Antibody variants against a stress-response A/B barrel domain-containing protein

Target, the stress-response A/B barrel domain-containing protein: MVEHVVLFKWKDDASAEAIEEVGRSIIALKDKVPGIIDLAYGEDFTKTRSQGFTHTLVVRMANKETVAFYDSHPEHVKVVTQIRLILDKILAMDIETPRHLPN

Starting antibody Fv, numbered sequentially along each chain: VH: EVQLVQSGAEVKKPGESLKISCKGSGYTYPFLFIGWVRQMPGKGLEWMGIIAPEKNMIRYSPSFQGQVTISADKSITTAYLQWSSLKASDTAMYYCARGIDEYSLASFGLWGQGTLVTVSS VL: DIVMTQTPLSSPVTLGQPASISCRSSQSLDPLDGWTGLSWLQQRPGQPPRLLIYEVSKRDSGVPDRFSGSGAGTDFTLKISRVEAEDVGVYYCMQTYKVPPTFGGGTKVEIK

Every structure and binding outcome here is a computed prediction, and none has been measured.

What does VL T36D, in CDR-L1, do to the starting design?

Result: The mutation is predicted to stabilize the complex, and this design becomes the baseline, the best so far, on which further mutations are made and judged. Neither threonine nor aspartate keeps a steady contact with the target, so the contacts do not explain the gain.

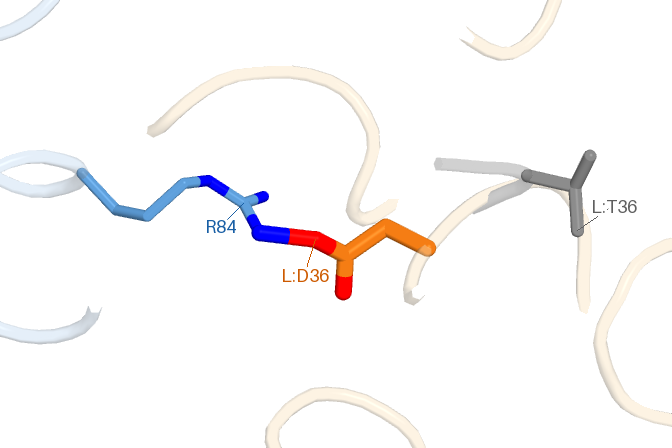
VL T36D near target Arg84, with the old binder overlaid on the new pose, the old side chain gray, the new one orange and the target blue. Dashes in these pictures mark polar contacts in a single prediction; the text counts only contacts that most of the models share.

What happens when VH A106L, VL W35Q and VL P101F are made together?

Result: The combination is computed to be strongly favorable and becomes the baseline. In CDR-H3, VH Leu106 reaches target Thr81 and Arg84, where alanine had no lasting contact. VL Gln35 trades tryptophan's contact with target Val80 for a backbone hydrogen bond to Arg84, and VL Phe101 grazes target Leu85. Fuller coverage of this target helix may help, but the pose also shifts, and no single mutation can take the credit.

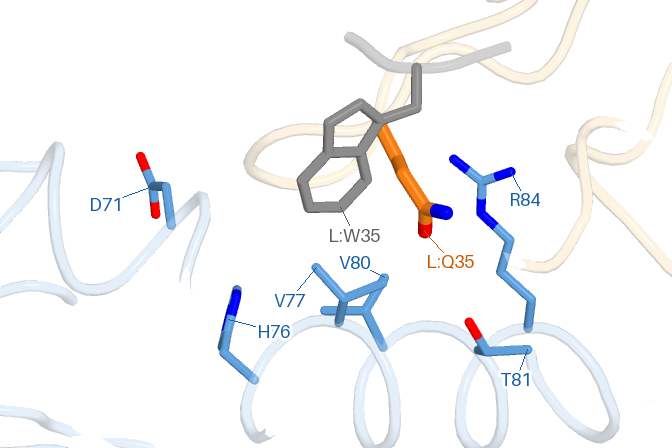
VL W35Q with target Asp71, Val77, Val80 and Arg84.

How do VL L32R, G37Y and V99E fare?

Result: They are predicted to destabilize the complex greatly, so the baseline stays. VL Leu32 nestles among target Val80, Arg84, Leu87 and Ile90, whereas arginine finds no steady partner. VL Glu99 forms a salt bridge with target Lys11 but gives up valine's contact with Leu85, and VL position 37 only brushes target Arg84 either way. Vacating a largely nonpolar patch is one plausible cost.

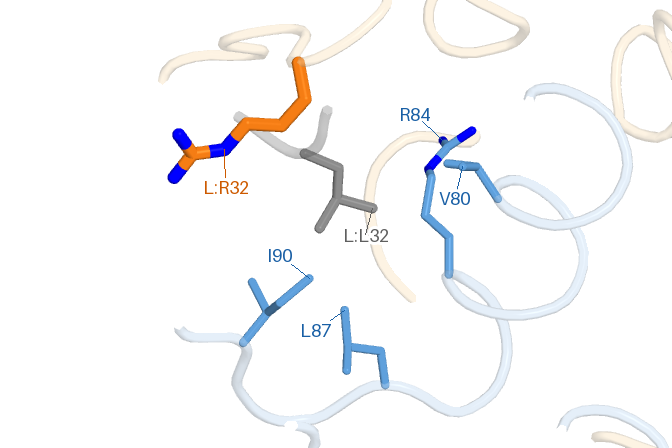
VL L32R with target Val80, Arg84, Leu87 and Ile90.

What is the effect of VH F33H, in CDR-H1?

Result: Predicted stability is about the same, and the baseline keeps phenylalanine. Its ring rests on target Thr81, while histidine only skims Thr81 and Leu85. Elsewhere, VH Glu102 gains a salt bridge with target Lys78, which may offset the looser fit.

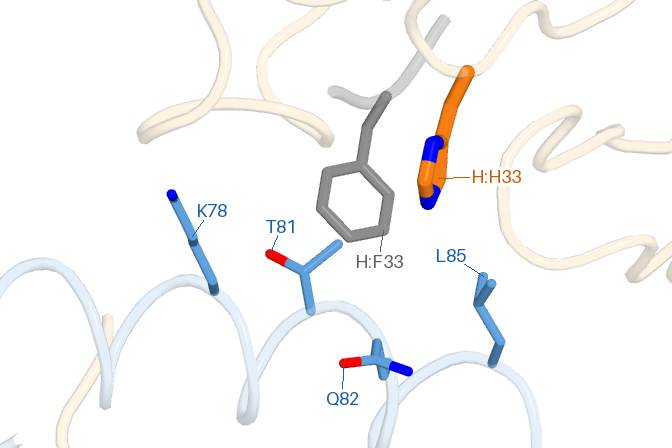
VH F33H beside target Thr81 and Leu85.

What comes of pairing VH K55L with VL L32Q?

Result: The pair is computed to be roughly neutral and is not kept. VH Leu55 loses lysine's salt bridge with target Glu21 but still meets Gln82. VL Gln32 retains only target Ile90 from leucine's patch, while VL Asp33 gains a salt bridge with target Arg84. Losses and gains may be cancelling.

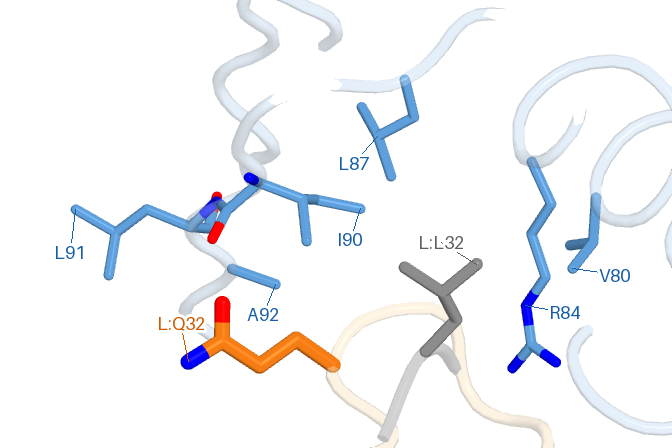
VL L32Q with target Val80, Arg84, Leu87 and Ile90.

How does a design with VH L32F, F33W and R59S compare?

Result: It is computed to be strongly unfavorable and is set aside. VH Arg59 forms a salt bridge with target Asp13 and a hydrogen bond to the backbone of Leu85, and the short serine makes neither. VH Phe32 loses leucine's contact with target Lys78, although VH Trp33 covers both Thr81 and Leu85 on the target. The missing arginine is a reasonable suspect, but it is not tested alone.

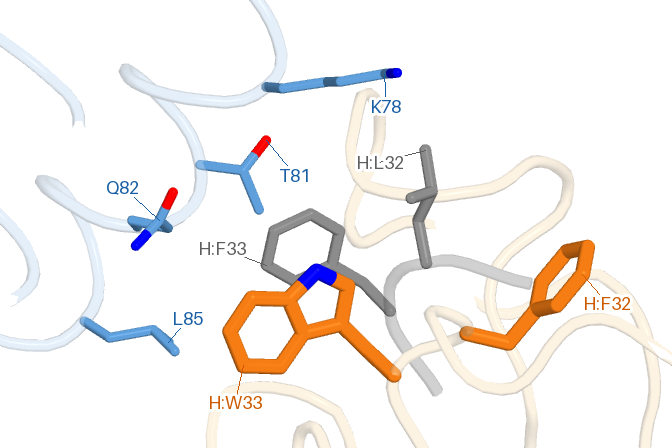
VH F33W and L32F with target Lys78, Thr81, Gln82 and Leu85.

What do VH L106Y and VL Y97F do together?

Result: A large destabilization is predicted, and the baseline holds. VH Tyr106 hydrogen-bonds to the backbone of target Thr81 and meets Leu85, but lacks leucine's contact with Arg84. VL position 97 touches target Arg84 only lightly with either ring. VH contacts with target Glu21, Val22 and Lys78 also disappear, suggesting that the bulkier side chain at VH 106 may disturb how that chain sits.

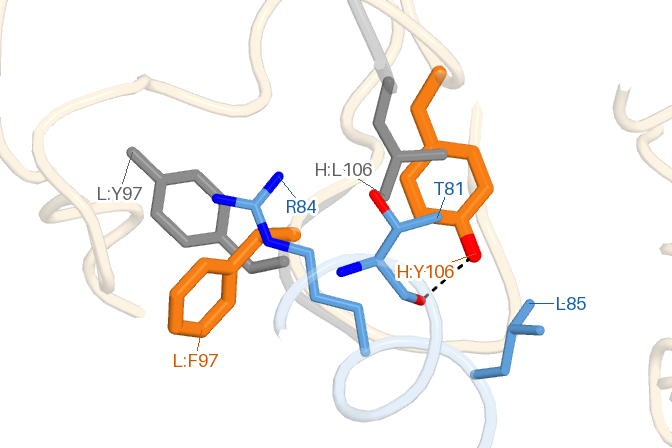
VH L106Y and VL Y97F with target Thr81, Arg84 and Leu85.

What about VL Q35V?

Result: The computed effect is negligible, so glutamine stays. Both residues hydrogen-bond to target Arg84 through their own backbone, and valine also leans against that arginine. A bond that needs no particular side chain may explain the tolerance.

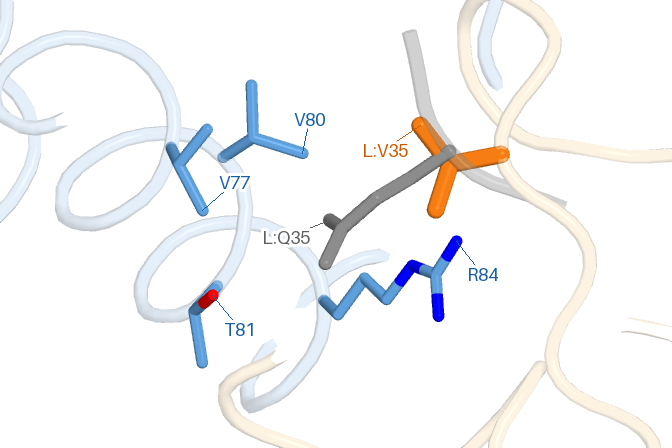
VL Q35V near target Val77, Val80, Thr81 and Arg84.

How does the complex respond to VL D33L, K98I and V99M?

Result: These mutations are predicted to destabilize it and are dropped. VL Leu33 removes a negative charge near target Asp71 and contacts Val6, Val80 and Ile90. However, VL Ile98 loses lysine's salt bridge and hydrogen bond with target Asp88, and VL Met99 keeps target Leu85 but loses a backbone hydrogen bond to Lys11. The polar losses in CDR-L3 may outweigh the new packing.

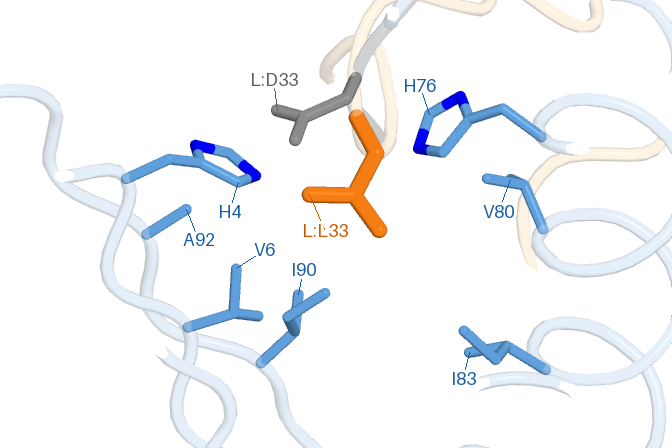
VL D33L with target Val6, Val80 and Ile90.

What follows from VH M57H, in CDR-H2?

Result: The change is computed to be unfavorable, and methionine remains. VH Met57 lies across target Val22, Gln82 and Leu85, whereas histidine contacts only Ala18. A flexible, nonpolar chain probably fits between these helical residues better than a polar ring does.

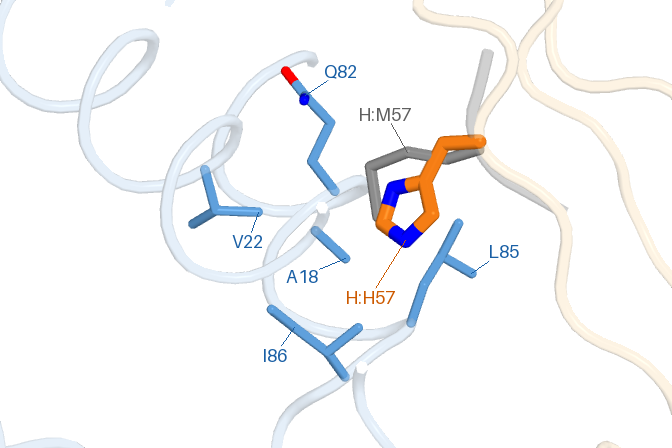
VH M57H with target Ala18, Val22, Gln82 and Leu85.

Where do VH L105I, VL L32D and VL F101M lead?

Result: The set is predicted to destabilize the complex severely and is not carried forward. VH Ile105 keeps target Lys78 and Thr81 but loses Val77. VL Asp32 holds only target Ile90, and VL Met101, like phenylalanine, just grazes target Leu85. Glutamine at VL 32 loses the same contacts in a design with no net change, so aspartate's charge or the accompanying mutations may be responsible.

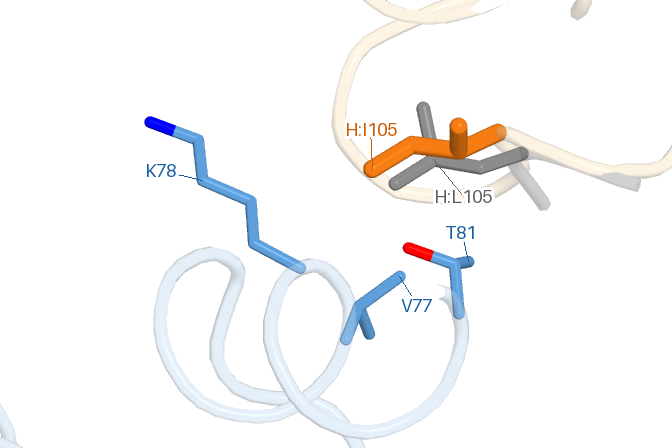
VH L105I beside target Val77, Lys78 and Thr81.

What does combining VH P30D with VL D33E do?

Result: This design is computed to be favorable and becomes the baseline. VL Asp33 sits near the like-charged target Asp71, while the longer glutamate hydrogen-bonds to target His4 and His76 and rests against Val80. VL Gln35 also gains contacts with target Asp71, Val77 and Val80. VH position 30 has no steady contact in either model, so glutamate's reach is the likelier explanation, though it is not isolated.

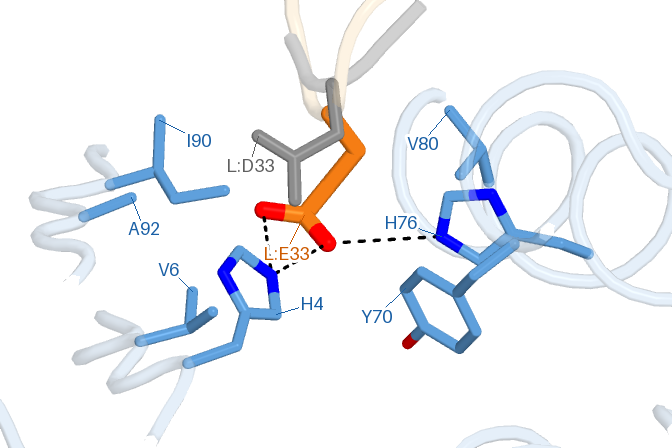
VL D33E with target His4, His76 and Val80.

How does VL Y97D, in CDR-L3, turn out?

Result: It is predicted to destabilize the complex, and tyrosine is retained. Aspartate forms a salt bridge with target Arg84 in place of tyrosine's backbone hydrogen bond. Meanwhile, VL Gln35 loses target Asp71 and Val77, and VH Lys55 loses its salt bridge with target Glu21. The new charge pair apparently does not repay these losses.

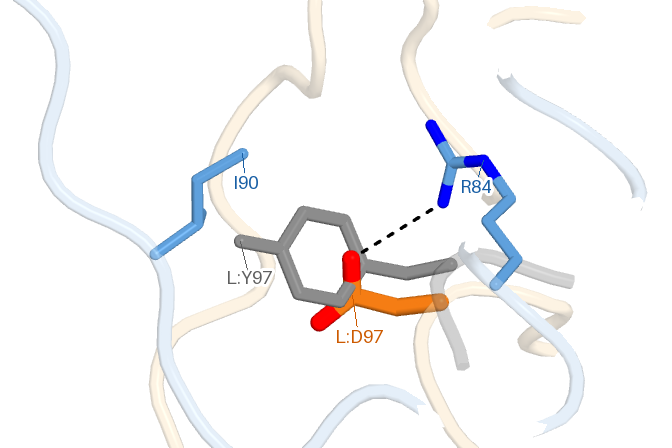
VL Y97D near target Arg84 and Ile90.

What happens with VL V99D?

Result: The computed effect is unfavorable, leaving the baseline as it is. Aspartate preserves valine's backbone hydrogen bond with target Arg84 and its contact with Leu85, and adds a salt bridge and a backbone hydrogen bond to Lys11. Yet VH Arg59 now lies close to that same lysine. This repulsion, or the cost of placing a charge against target Leu85, may outweigh the added bonds.

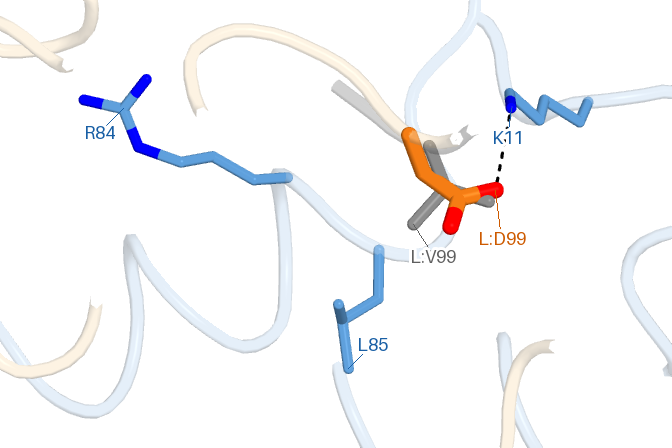
VL V99D with target Lys11, Arg84 and Leu85.

How does VL L32I compare with the baseline?

Result: Isoleucine is predicted to stabilize the complex and is carried into the baseline. It keeps leucine's contacts with target Arg84 and Ile90 and, in this comparison, exchanges Leu87 for Val80. Branching closer to the backbone may suit this nonpolar patch, even though VL Glu33 now sits near the like-charged target Asp71.

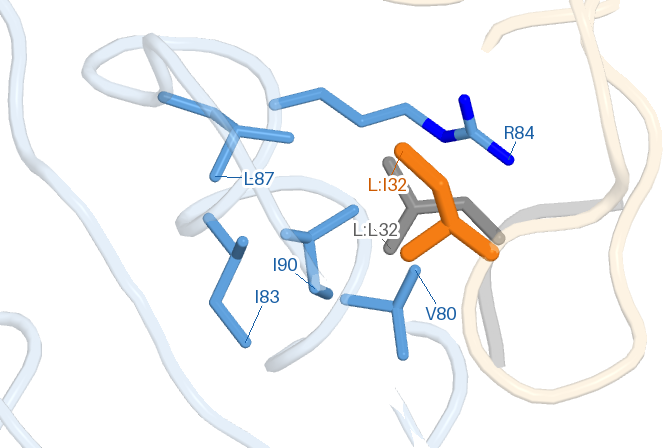
VL L32I with target Val80, Arg84, Leu87 and Ile90.

What does VH F33L do?

Result: The prediction hardly changes, and phenylalanine stays. Its ring lies against target Thr81 and Leu85, while leucine only brushes Thr81. As with histidine here, VH Glu102 picks up a salt bridge with target Lys78, possibly compensating for the lost packing.

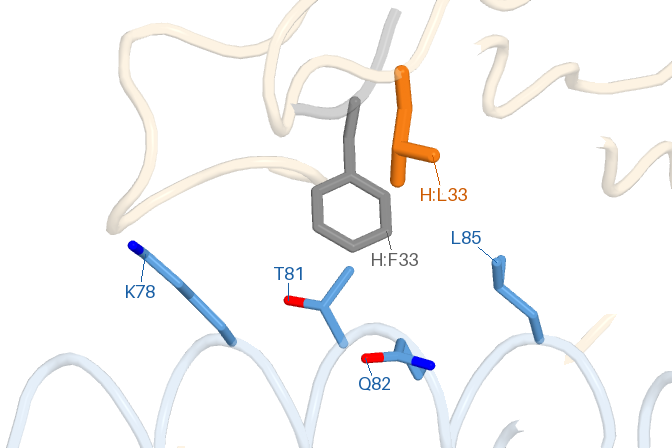
VH F33L with target Lys78, Thr81 and Leu85.

What is the outcome of VL I32Y with VL F101D?

Result: Together they are computed to be highly unfavorable, and neither is kept. VL Tyr32 loses isoleucine's hold on target Val80, Arg84 and Ile90, and neighboring VL Glu33 no longer rests against target His4 and His76. VL Asp101 trades a faint contact with target Leu85 for a salt bridge with Arg84. Tyrosine may be too large for the patch, although the new charge could also contribute.

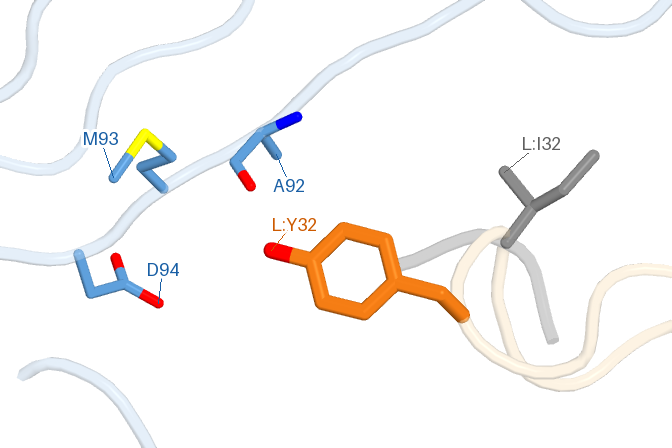
VL I32Y near target Ala92, Met93 and Asp94, with the old binder overlaid on the new pose.

How does VH D30Q fare?

Result: Computed stability is essentially unchanged, so aspartate remains. In the current baseline, VH Asp30 forms a salt bridge with target Lys78, while glutamine has no steady contact. That bridge therefore seems to contribute little.

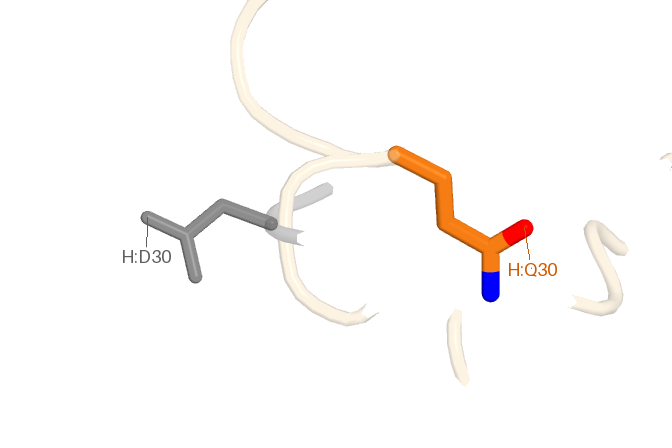
VH D30Q, with the old binder overlaid on the new pose and no target residue close enough to draw.

The best design overall carries VH P30D and A106L with VL L32I, D33E, W35Q, T36D and P101F. It is predicted to form a far more stable complex than the starting design, with a confidently modelled interface.

Its sequence is: VH: EVQLVQSGAEVKKPGESLKISCKGSGYTYDFLFIGWVRQMPGKGLEWMGIIAPEKNMIRYSPSFQGQVTISADKSITTAYLQWSSLKASDTAMYYCARGIDEYSLLSFGLWGQGTLVTVSS VL: DIVMTQTPLSSPVTLGQPASISCRSSQSLDPIEGQDGLSWLQQRPGQPPRLLIYEVSKRDSGVPDRFSGSGAGTDFTLKISRVEAEDVGVYYCMQTYKVPFTFGGGTKVEIK

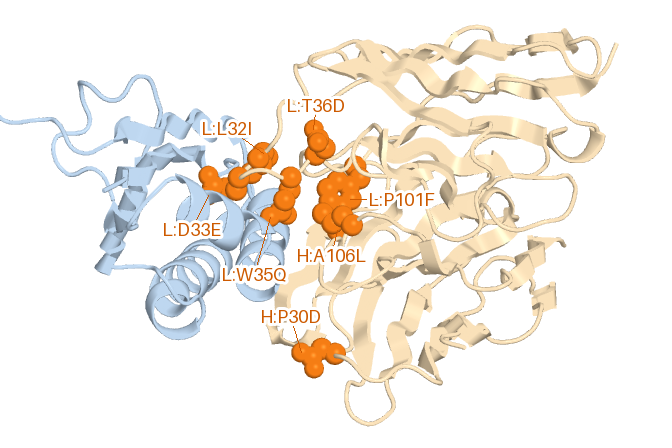
The whole final complex, with the target pale blue, the binder pale orange and side chains that differ from the start as orange spheres.

What does this target want from a binder? The predictions favor nonpolar coverage of the target helix running through Val77, Val80, Thr81, Arg84 and Leu85. VH Leu105 and Leu106 lie along it, flexible VH Met57 spans across to target Val22, and isoleucine is the preferred residue at VL 32, beside target Val80 and Ile90.

Around that core, the favored design places polar side chains with enough reach: VL Glu33 for target His4 and His76, VL Lys98 for target Asp88, and VH Arg59 for target Asp13. Support for these comes from combined mutations. Target Arg84 is held by hydrogen bonds from the backbone of VL Gln35, Thr96, Tyr97 and Val99. There is some latitude, since VH 30 accepts glutamine, VH 33 histidine or leucine, and VL 35 valine.

The predictions disfavor histidine at VH 57 and aspartate at VL 97 or 99, even where aspartate adds a salt bridge. Less certainly, because other mutations accompany them, they also argue against a charge or a large ring at VL 32, tyrosine at VH 106, and the removal of VH Arg59 or VL Lys98.